The target was 5-formyltetrahydrofolate cyclo-ligase from Elusimicrobiota.

Target sequence: MKVMRGKFVNDLLESEKRKVRYEFLTLRNRLDALNISSYSGMIFAKICELPVYQKAKTVMFYLSYGSEVLTDPMITSSIGSGKSVVVPAIASPGDAQMTAVKLSNIEAANQFVYGVRQPEIDEENVVAKEDIDVVFVPAIVFDVNGYRTGYGKGYYDRWLKGVPVEKTVGIAFDFQVADKVPFGEFDLPVGTIVTEKRIIYANKIKKN

Starting minibinder: MTSKEFADSLTDKEILDVLFALNFLYARAKAAMLRGGESKRKNARLRRRILRYIDTKKEVYRRFQRERQ

Computed backbone of the complex, before any changes:
Amino acid sequence: MKVMRGKFVNDLLESEKRKVRYEFLTLRNRLDALNISSYSGMIFAKICELPVYQKAKTVMFYLSYGSEVLTDPMITSSIGSGKSVVVPAIASPGDAQMTAVKLSNIEAANQFVYGVRQPEIDEENVVAKEDIDVVFVPAIVFDVNGYRTGYGKGYYDRWLKGVPVEKTVGIAFDFQVADKVPFGEFDLPVGTIVTEKRIIYANKIKKN
Amino acid sequence: MTSKEFADSLTDKEILDVLFALNFLYARAKAAMLRGGESKRKNARLRRRILRYIDTKKEVYRRFQRERQ
């Protein structure tokens, strides 16, 4: 009974996540390259105003794909300002865990897993979670409380376990922010969300 | 160099990189002006920079739209 009810609830949750995923990905894929580039520049301006980014020595960006907020210029700018940049990498397809790997320049992201760029994983370049000062998190949709619906593979939910919530920053276009998204007990919220229009402090201790 | 001349000089690849940069600079300048505390002279310089960014963005948008026709 209890196991069957839990499976039924999980199936409903996943169905709602698929509907949300389809709806918002369809909307995002209608953005043209001109708008993606323009809004991403505005988003980076707001990122640069965050104390957690300004103070960070090591920052984690995802490597943008498709109609996502562009991170290539953010990565290049962060390296140029003297920060160390790390990006996610997966050792092999089907691996449940991603690893944070230092990226010395955007061109070093010359491998592909699931169509997404990554650098070669070298033990010298692996960076521990506790050495990362801020993590920029992608999603298809965020809600105002910091929960998100991602691409369905759960890499960030697994990786963000043990990461202080105040170090986590979702980045998205403003239309990707909804009032509520479906979430379950294993879904982790982000602390801050940045769009081209606003900064949302969802789960972060505000500084007076 | 005019905003039109600058926009016309861009390669197709450069257009998107330039739009990212222009919107980044525009947003930073606007945020600085809105924070306040700047002198009247400094705010006038910020306003002129913002207007130049807007004009340049318009010319780059026009160039991009022309290429798609």

All structures and outcomes here were computed, not measured, and each effect came from comparing one predicted interface with another.

Step 1 applied L16R, F24N and F64A to the starting design, which served as the first reference, and the modelled interface deteriorated sharply. The variant could not be placed reliably on the target. In the reference, binder L16 had rested against target A33 and S37, with a backbone hydrogen bond to S37. Binder F24, also in helix 2, had covered target G41, F44, A45 and C48, while F64 in helix 3 had touched target L34. These surfaces were largely nonpolar, so a charged arginine, a polar amide and a short alanine were all plausible poor fits, though their effects could not be separated.

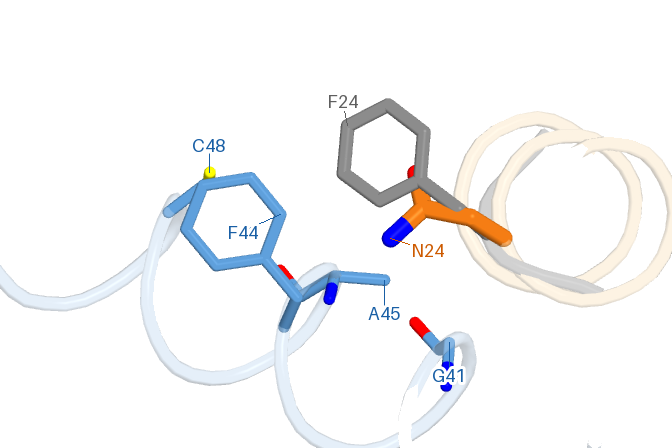
F24N near target G41, F44, A45 and C48, with the variant overlaid on the reference pose, the old side chain in gray, the new one in orange and target residues in blue. Throughout, dashed lines are the polar contacts of just the one model drawn; some don't hold up in repeat predictions, and the text doesn't count them.

Step 2 combined T11K with N23S. The modelled interface improved, and this design became the reference. Binder position 11, in a loop, had no lasting contact with the target as either residue. In helix 2, S23 did what N23 had done, hydrogen bonding to target S38 and lying against S38 and M42. Elsewhere, binder L19 reached target S38, Y26 reached M42 and K58 reached L34, while binder R35 lost its salt bridge to target E49 and F64 left L34. The smaller serine may have let the helix settle differently while keeping a polar partner for S38, but neither edit was tested alone.

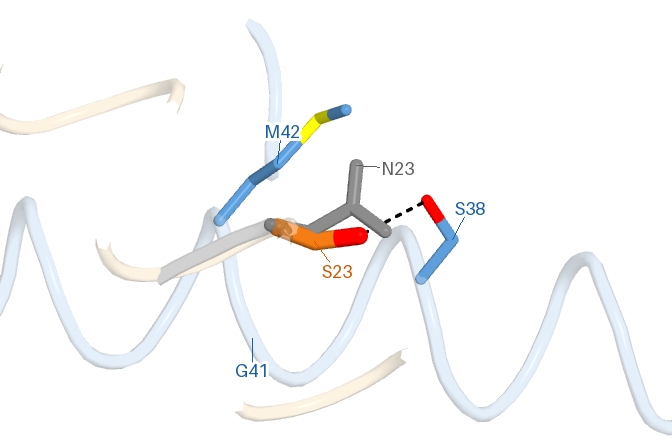
N23S beside target S38, G41 and M42.

With F20M and A31Y in step 3, the modelled interface deteriorated greatly, and no dependable binding arrangement emerged. Binder F20 had sat among target S40, G41, F44, P73 and M74, its backbone hydrogen bonded to target S37. Methionine kept the hydrophobic character but gave up the flat, rigid ring that probably suited this site. Binder A31 had made no regular contact, although a bulky tyrosine there could have caused trouble of its own.

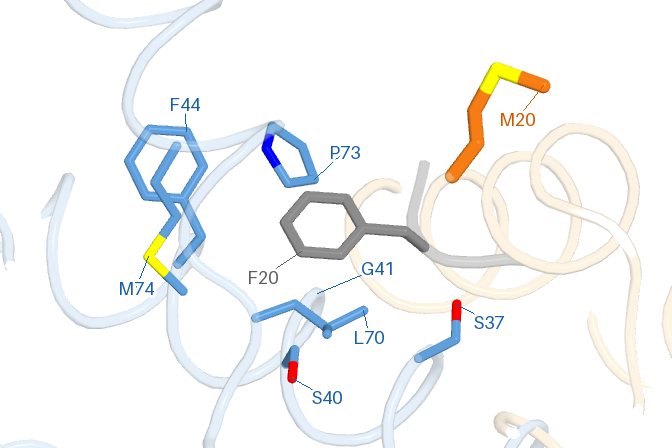
F20M overlaid on the reference pose, among target S37, S40, G41, F44, L70, P73 and M74.

Step 4 brought F20T, A27I and A31H, and a large deterioration of the modelled interface followed. The binder's position became uncertain. Threonine was short and partly polar, and seemed unlikely to fill the space that F20 had occupied beside target F44, P73 and M74. Binder A27 had touched target M42, where a branched isoleucine might have been crowded, and H31 added bulk at a position with no established contact.

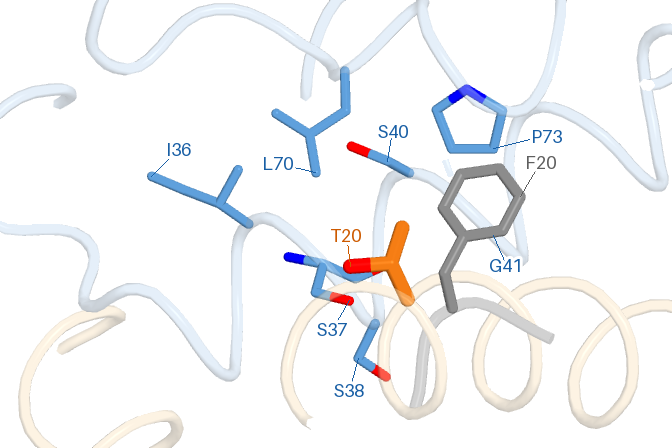
F20T overlaid on the reference pose, with target residues including S37, S40, G41, L70 and P73.

In step 5, F20V, A27T and R28F made the modelled interface deteriorate severely, again without a trustworthy pose. Valine was nonpolar but lacked the reach of F20. The other edits altered the binder residues that had met target M42 and A45, respectively. Valine and threonine both branch close to the backbone and favor helices less than alanine does, so helix 2 itself may also have suffered.

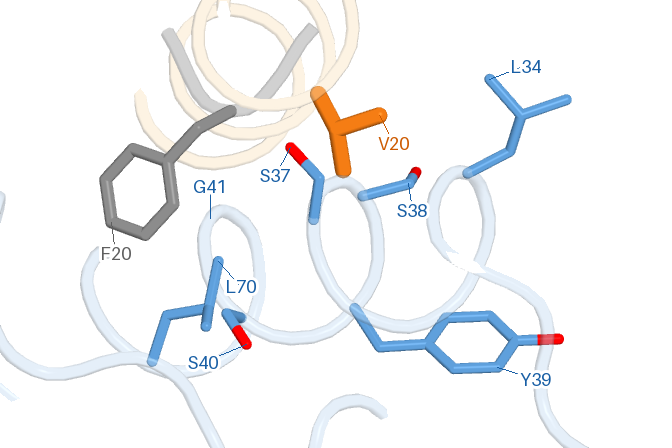
F20V overlaid on the reference pose, with target residues including S37, S38, S40, G41 and L70.

Step 6 introduced F24Y, R35L and Y61N. The modelled interface deteriorated markedly, leaving the placement unresolved. Tyrosine retained the ring of binder F24 but added a hydroxyl, which might have lacked room or a partner near target F44, A45 and C48. Asparagine removed the ring that binder Y61 had laid against target L34. Binder R35 had only grazed target E49, making its replacement the least obvious cause.

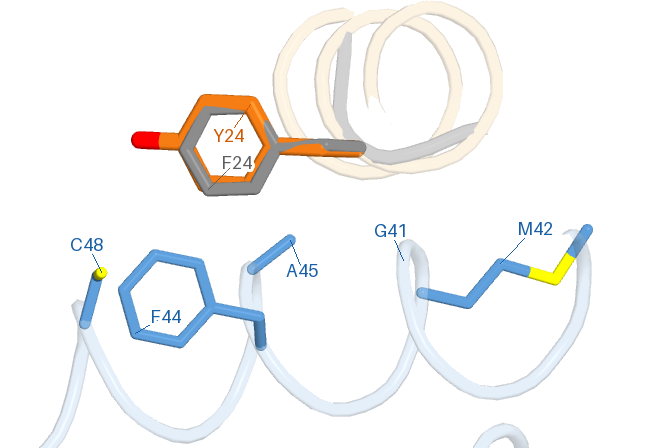
F24Y beside target G41, M42, F44, A45 and C48.

L16P and S23I, in step 7, caused the modelled interface to deteriorate steeply, and the prediction settled on no clear complex. In the reference, binder L16 had contacted target A33, L34 and S37. Proline has no backbone amide hydrogen and can distort a helix, so it may have disturbed this whole stretch. Isoleucine, meanwhile, removed the binder hydroxyl available to target S38 and put a larger group at a close approach between the proteins.

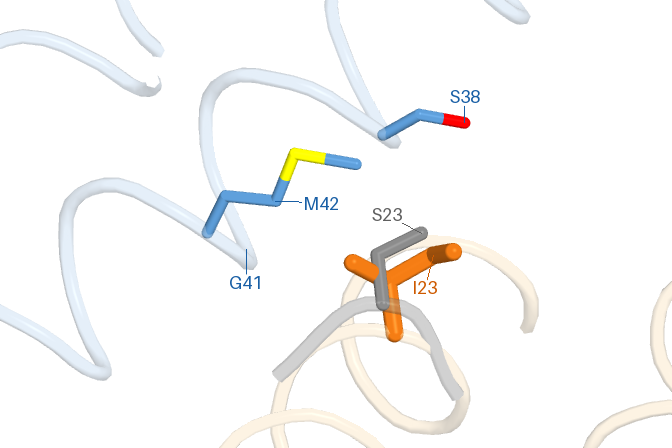
S23I beside target S38, G41 and M42.

Step 8 paired F20Y with A31H, and the modelled interface deteriorated by a wide margin. No convincing pose remained. Even though the ring at binder position 20 survived, its new hydroxyl may have been hard to accommodate near target F44, P73 and M74. That reading was tentative, because every replacement of F20 up to this point had come with an edit at binder position 27 or 31.

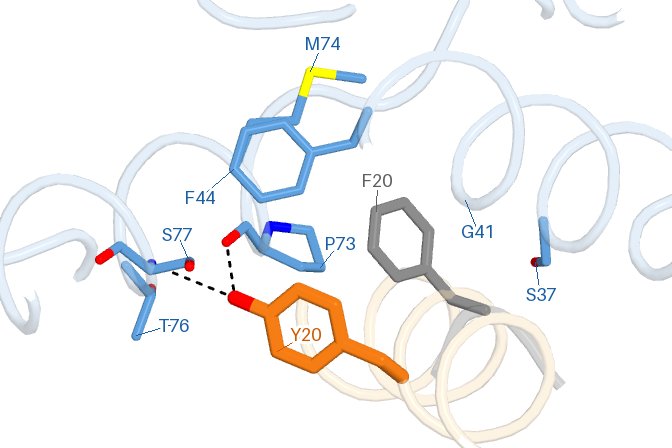
F20Y among target S37, G41, F44, P73, M74, T76 and S77.

After S23L and Y61F in step 9, the modelled interface deteriorated heavily and the binder had no well-defined position. Phenylalanine preserved the ring that had met target L34, a modest chemical change. Leucine was the bigger departure, replacing the small hydrogen bonding group beside target S38 with a bulky hydrocarbon, and it looked the likelier cause.

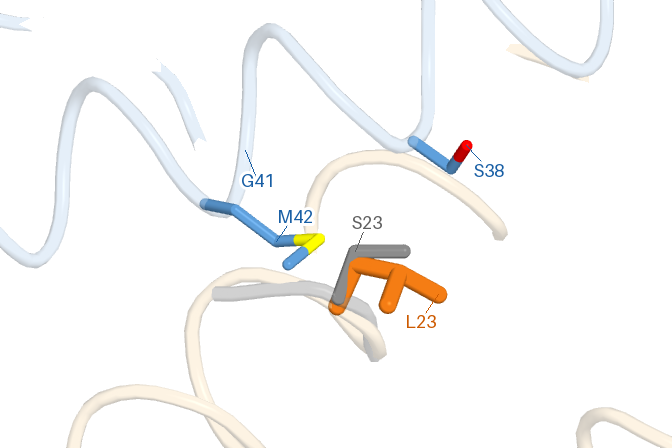
S23L beside target S38, G41 and M42.

Step 10 made the edits F24M, K58E and Y61F. The modelled interface deteriorated, though less drastically, and the complex held its shape. Binder M24 still lay against target G41, F44 and A45 but did not reach C48, suggesting that methionine was a partial substitute for the ring. Binder E58 lost the contact that lysine had made with target L34, whereas F61 kept its own. Binder F64 returned to L34 as R62 left it, and S23 lost touch with target M42. Since Y61F was compatible with a defined pose here, suspicion for step 9 fell further on S23L.

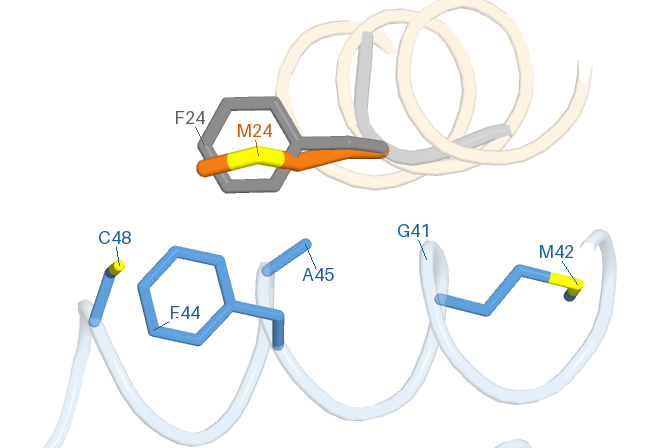
F24M beside target G41, M42, F44, A45 and C48.

F20G and R62E came in step 11, where the modelled interface deteriorated drastically and the prediction could not locate the binder with any assurance. Glycine removed the whole side chain that had fitted among target S40, G41, F44, P73 and M74, and probably loosened helix 2 as well. In helix 3, the charge reversal affected a binder arginine that had lain against target L34.

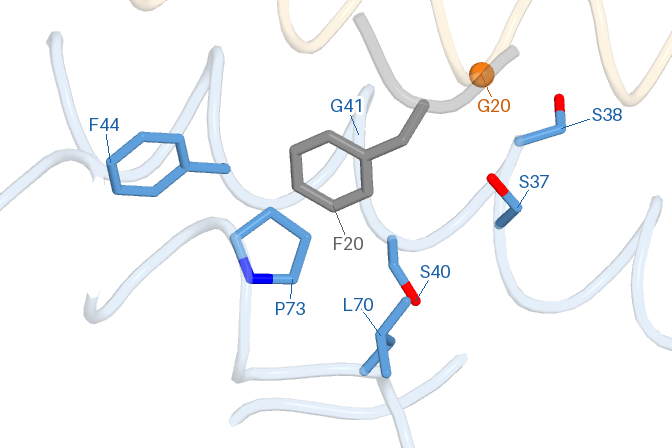
F20G among target S37, S38, S40, G41, F44, L70 and P73.

Step 12 tried F24E, A31K and R62V. Here too the modelled interface deteriorated greatly, with no credible arrangement of the pair. In the old pose, glutamate would have faced target G41, F44, A45 and C48, none of which could offset its charge. That was a plausible cost, although the new lysine at binder position 31 and the shorter side chain near target L34 could have contributed.

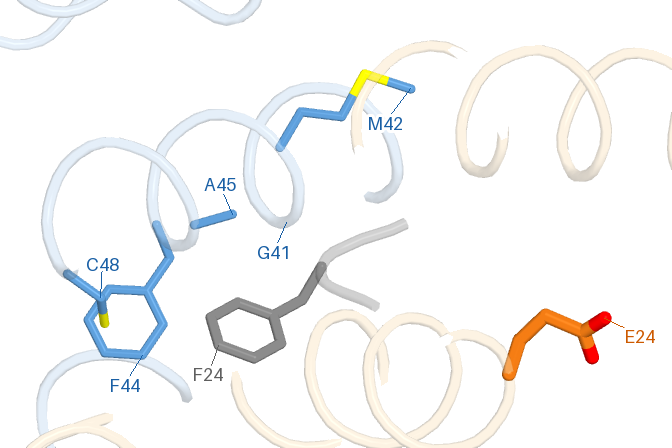
F24E overlaid on the reference pose, near target G41, M42, F44, A45 and C48.

For S23Y and Y61V in step 13, the result was a large deterioration of the modelled interface, this time with a defined pose. Binder Y23 touched target S38 and M42 but lacked serine's hydrogen bond, and V61 still met target L34. Binder L19 came away from target S38 and Y26 from M42, while R35 regained its salt bridge to target E49. The large ring may have shifted helix 2, and the recovered salt bridge evidently did not compensate for the losses.

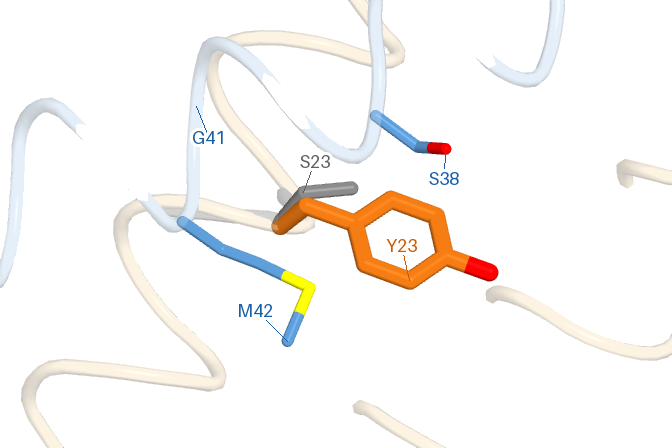
S23Y beside target S38, G41 and M42.

Step 14 joined F20N to S23K, and the modelled interface deteriorated strongly, with the binding geometry left in doubt. Asparagine put a small polar group where the binder's ring had met target F44, P73 and M74. Lysine could hydrogen bond in principle, but was probably too long for serine's place beside target S38.

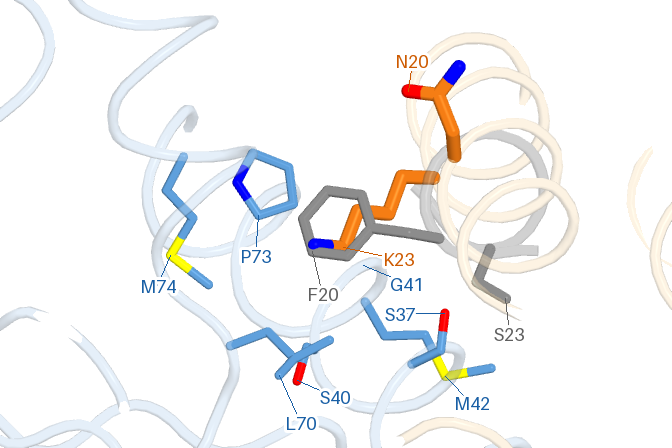
F20N and S23K overlaid on the reference pose, near target S37, S40, G41, M42, L70, P73 and M74.

Step 15 made R48K, Y61K and F64Y, all in helix 3. The modelled interface improved, and the reference now carried these edits along with T11K and N23S. Binder position 48 stayed clear of the target. K61 kept the contact with target L34, presumably through the hydrocarbon part of its side chain, and Y64 reached L34 where F64 had made no consistent contact. Binder Q65 also met L34, and K57 formed a hydrogen bond to target S38. In exchange, binder S23 and Y26 left target M42, and K58 left L34. Helix 3 seemed to have found a better seat around L34, though no single edit could be credited.

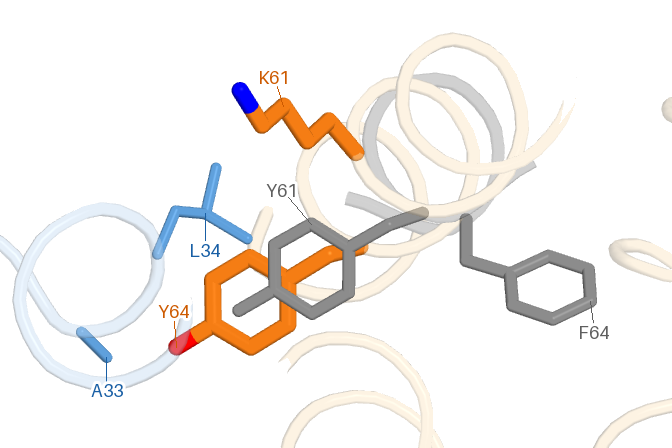
Y61K and F64Y near target A33 and L34, with the old binder overlaid on the new pose.

With S23I and R35K in step 16, the modelled interface deteriorated sharply from the new reference, and no reliable pose was found. Binder S23 had hydrogen bonded to target S38 and sat against S38 and G41. R35K kept the charge of a residue that only brushed target E49, so isoleucine was the more likely problem, consistent with the other bulky replacements of S23.

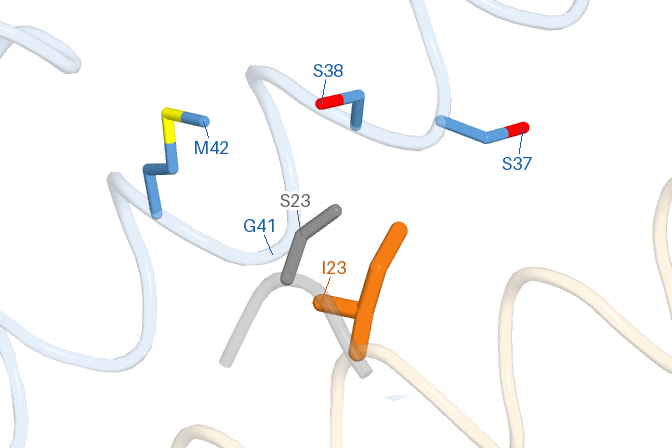
S23I beside target S37, S38, G41 and M42.

Step 17 combined D17T, A21F and R62E, which left the modelled interface essentially unchanged, so the reference was kept. Binder positions 17 and 62 had no persistent target contact before or after. The new F21 reached target P73, but binder L19 left target S38, and S23 lost both its hydrogen bond to S38 and its contact with G41. Gains and losses may have cancelled. The result also suggested that serine's small size mattered at least as much as its hydrogen bond.

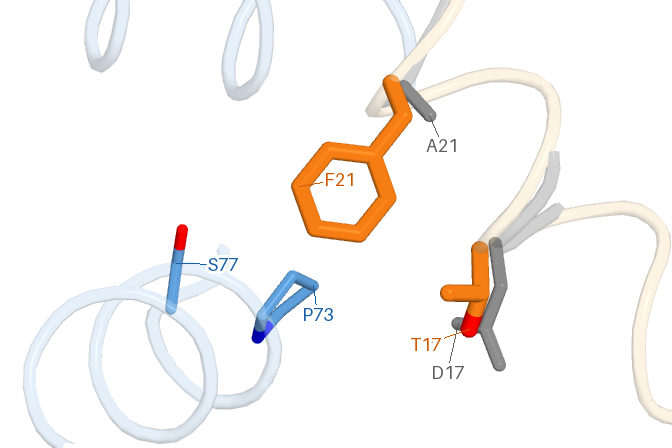
A21F and D17T, with target P73 and S77.

The best design was the one from step 15, carrying T11K, N23S, R48K, Y61K and F64Y. Its modelled interface was confidently predicted and greatly improved over the start.

Final minibinder: MTSKEFADSLKDKEILDVLFALSFLYARAKAAMLRGGESKRKNARLRKRILRYIDTKKEVKRRYQRERQ

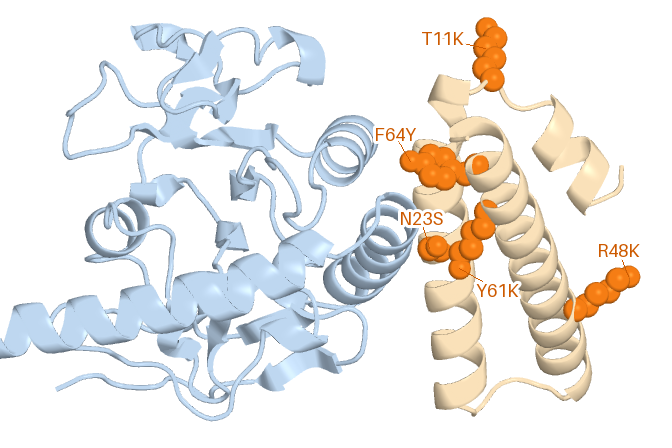
The whole final complex, with the target in pale blue, the binder in pale orange and the side chains that differ from the start as orange spheres.

The predictions favored a binder whose helix 2 lay closely along the target from A33 to C48. Phenylalanine was preferred at binder position 20, against target S40, G41, F44, P73 and M74, and at position 24, against target G41, F44, A45 and C48. Every variant that replaced either ring deteriorated, even with tyrosine, although each carried other edits too. Between the rings, position 23 favored a small polar residue facing target S38, with serine in the best design. Binder L16 and L19 covered the stretch from target A33 to S38, and A27 and R28 met target M42 and A45. Helix 3 allowed more variety, and did best with K61, Y64 and Q65 around target L34 and K57 hydrogen bonded to target S38.

The predictions argued against shrinking either phenylalanine or making it polar, against bulky residues at binder position 23, and, less firmly, against proline or arginine at position 16 and larger residues at positions 27 and 31. A salt bridge to target E49 was not needed for the best modelled interface.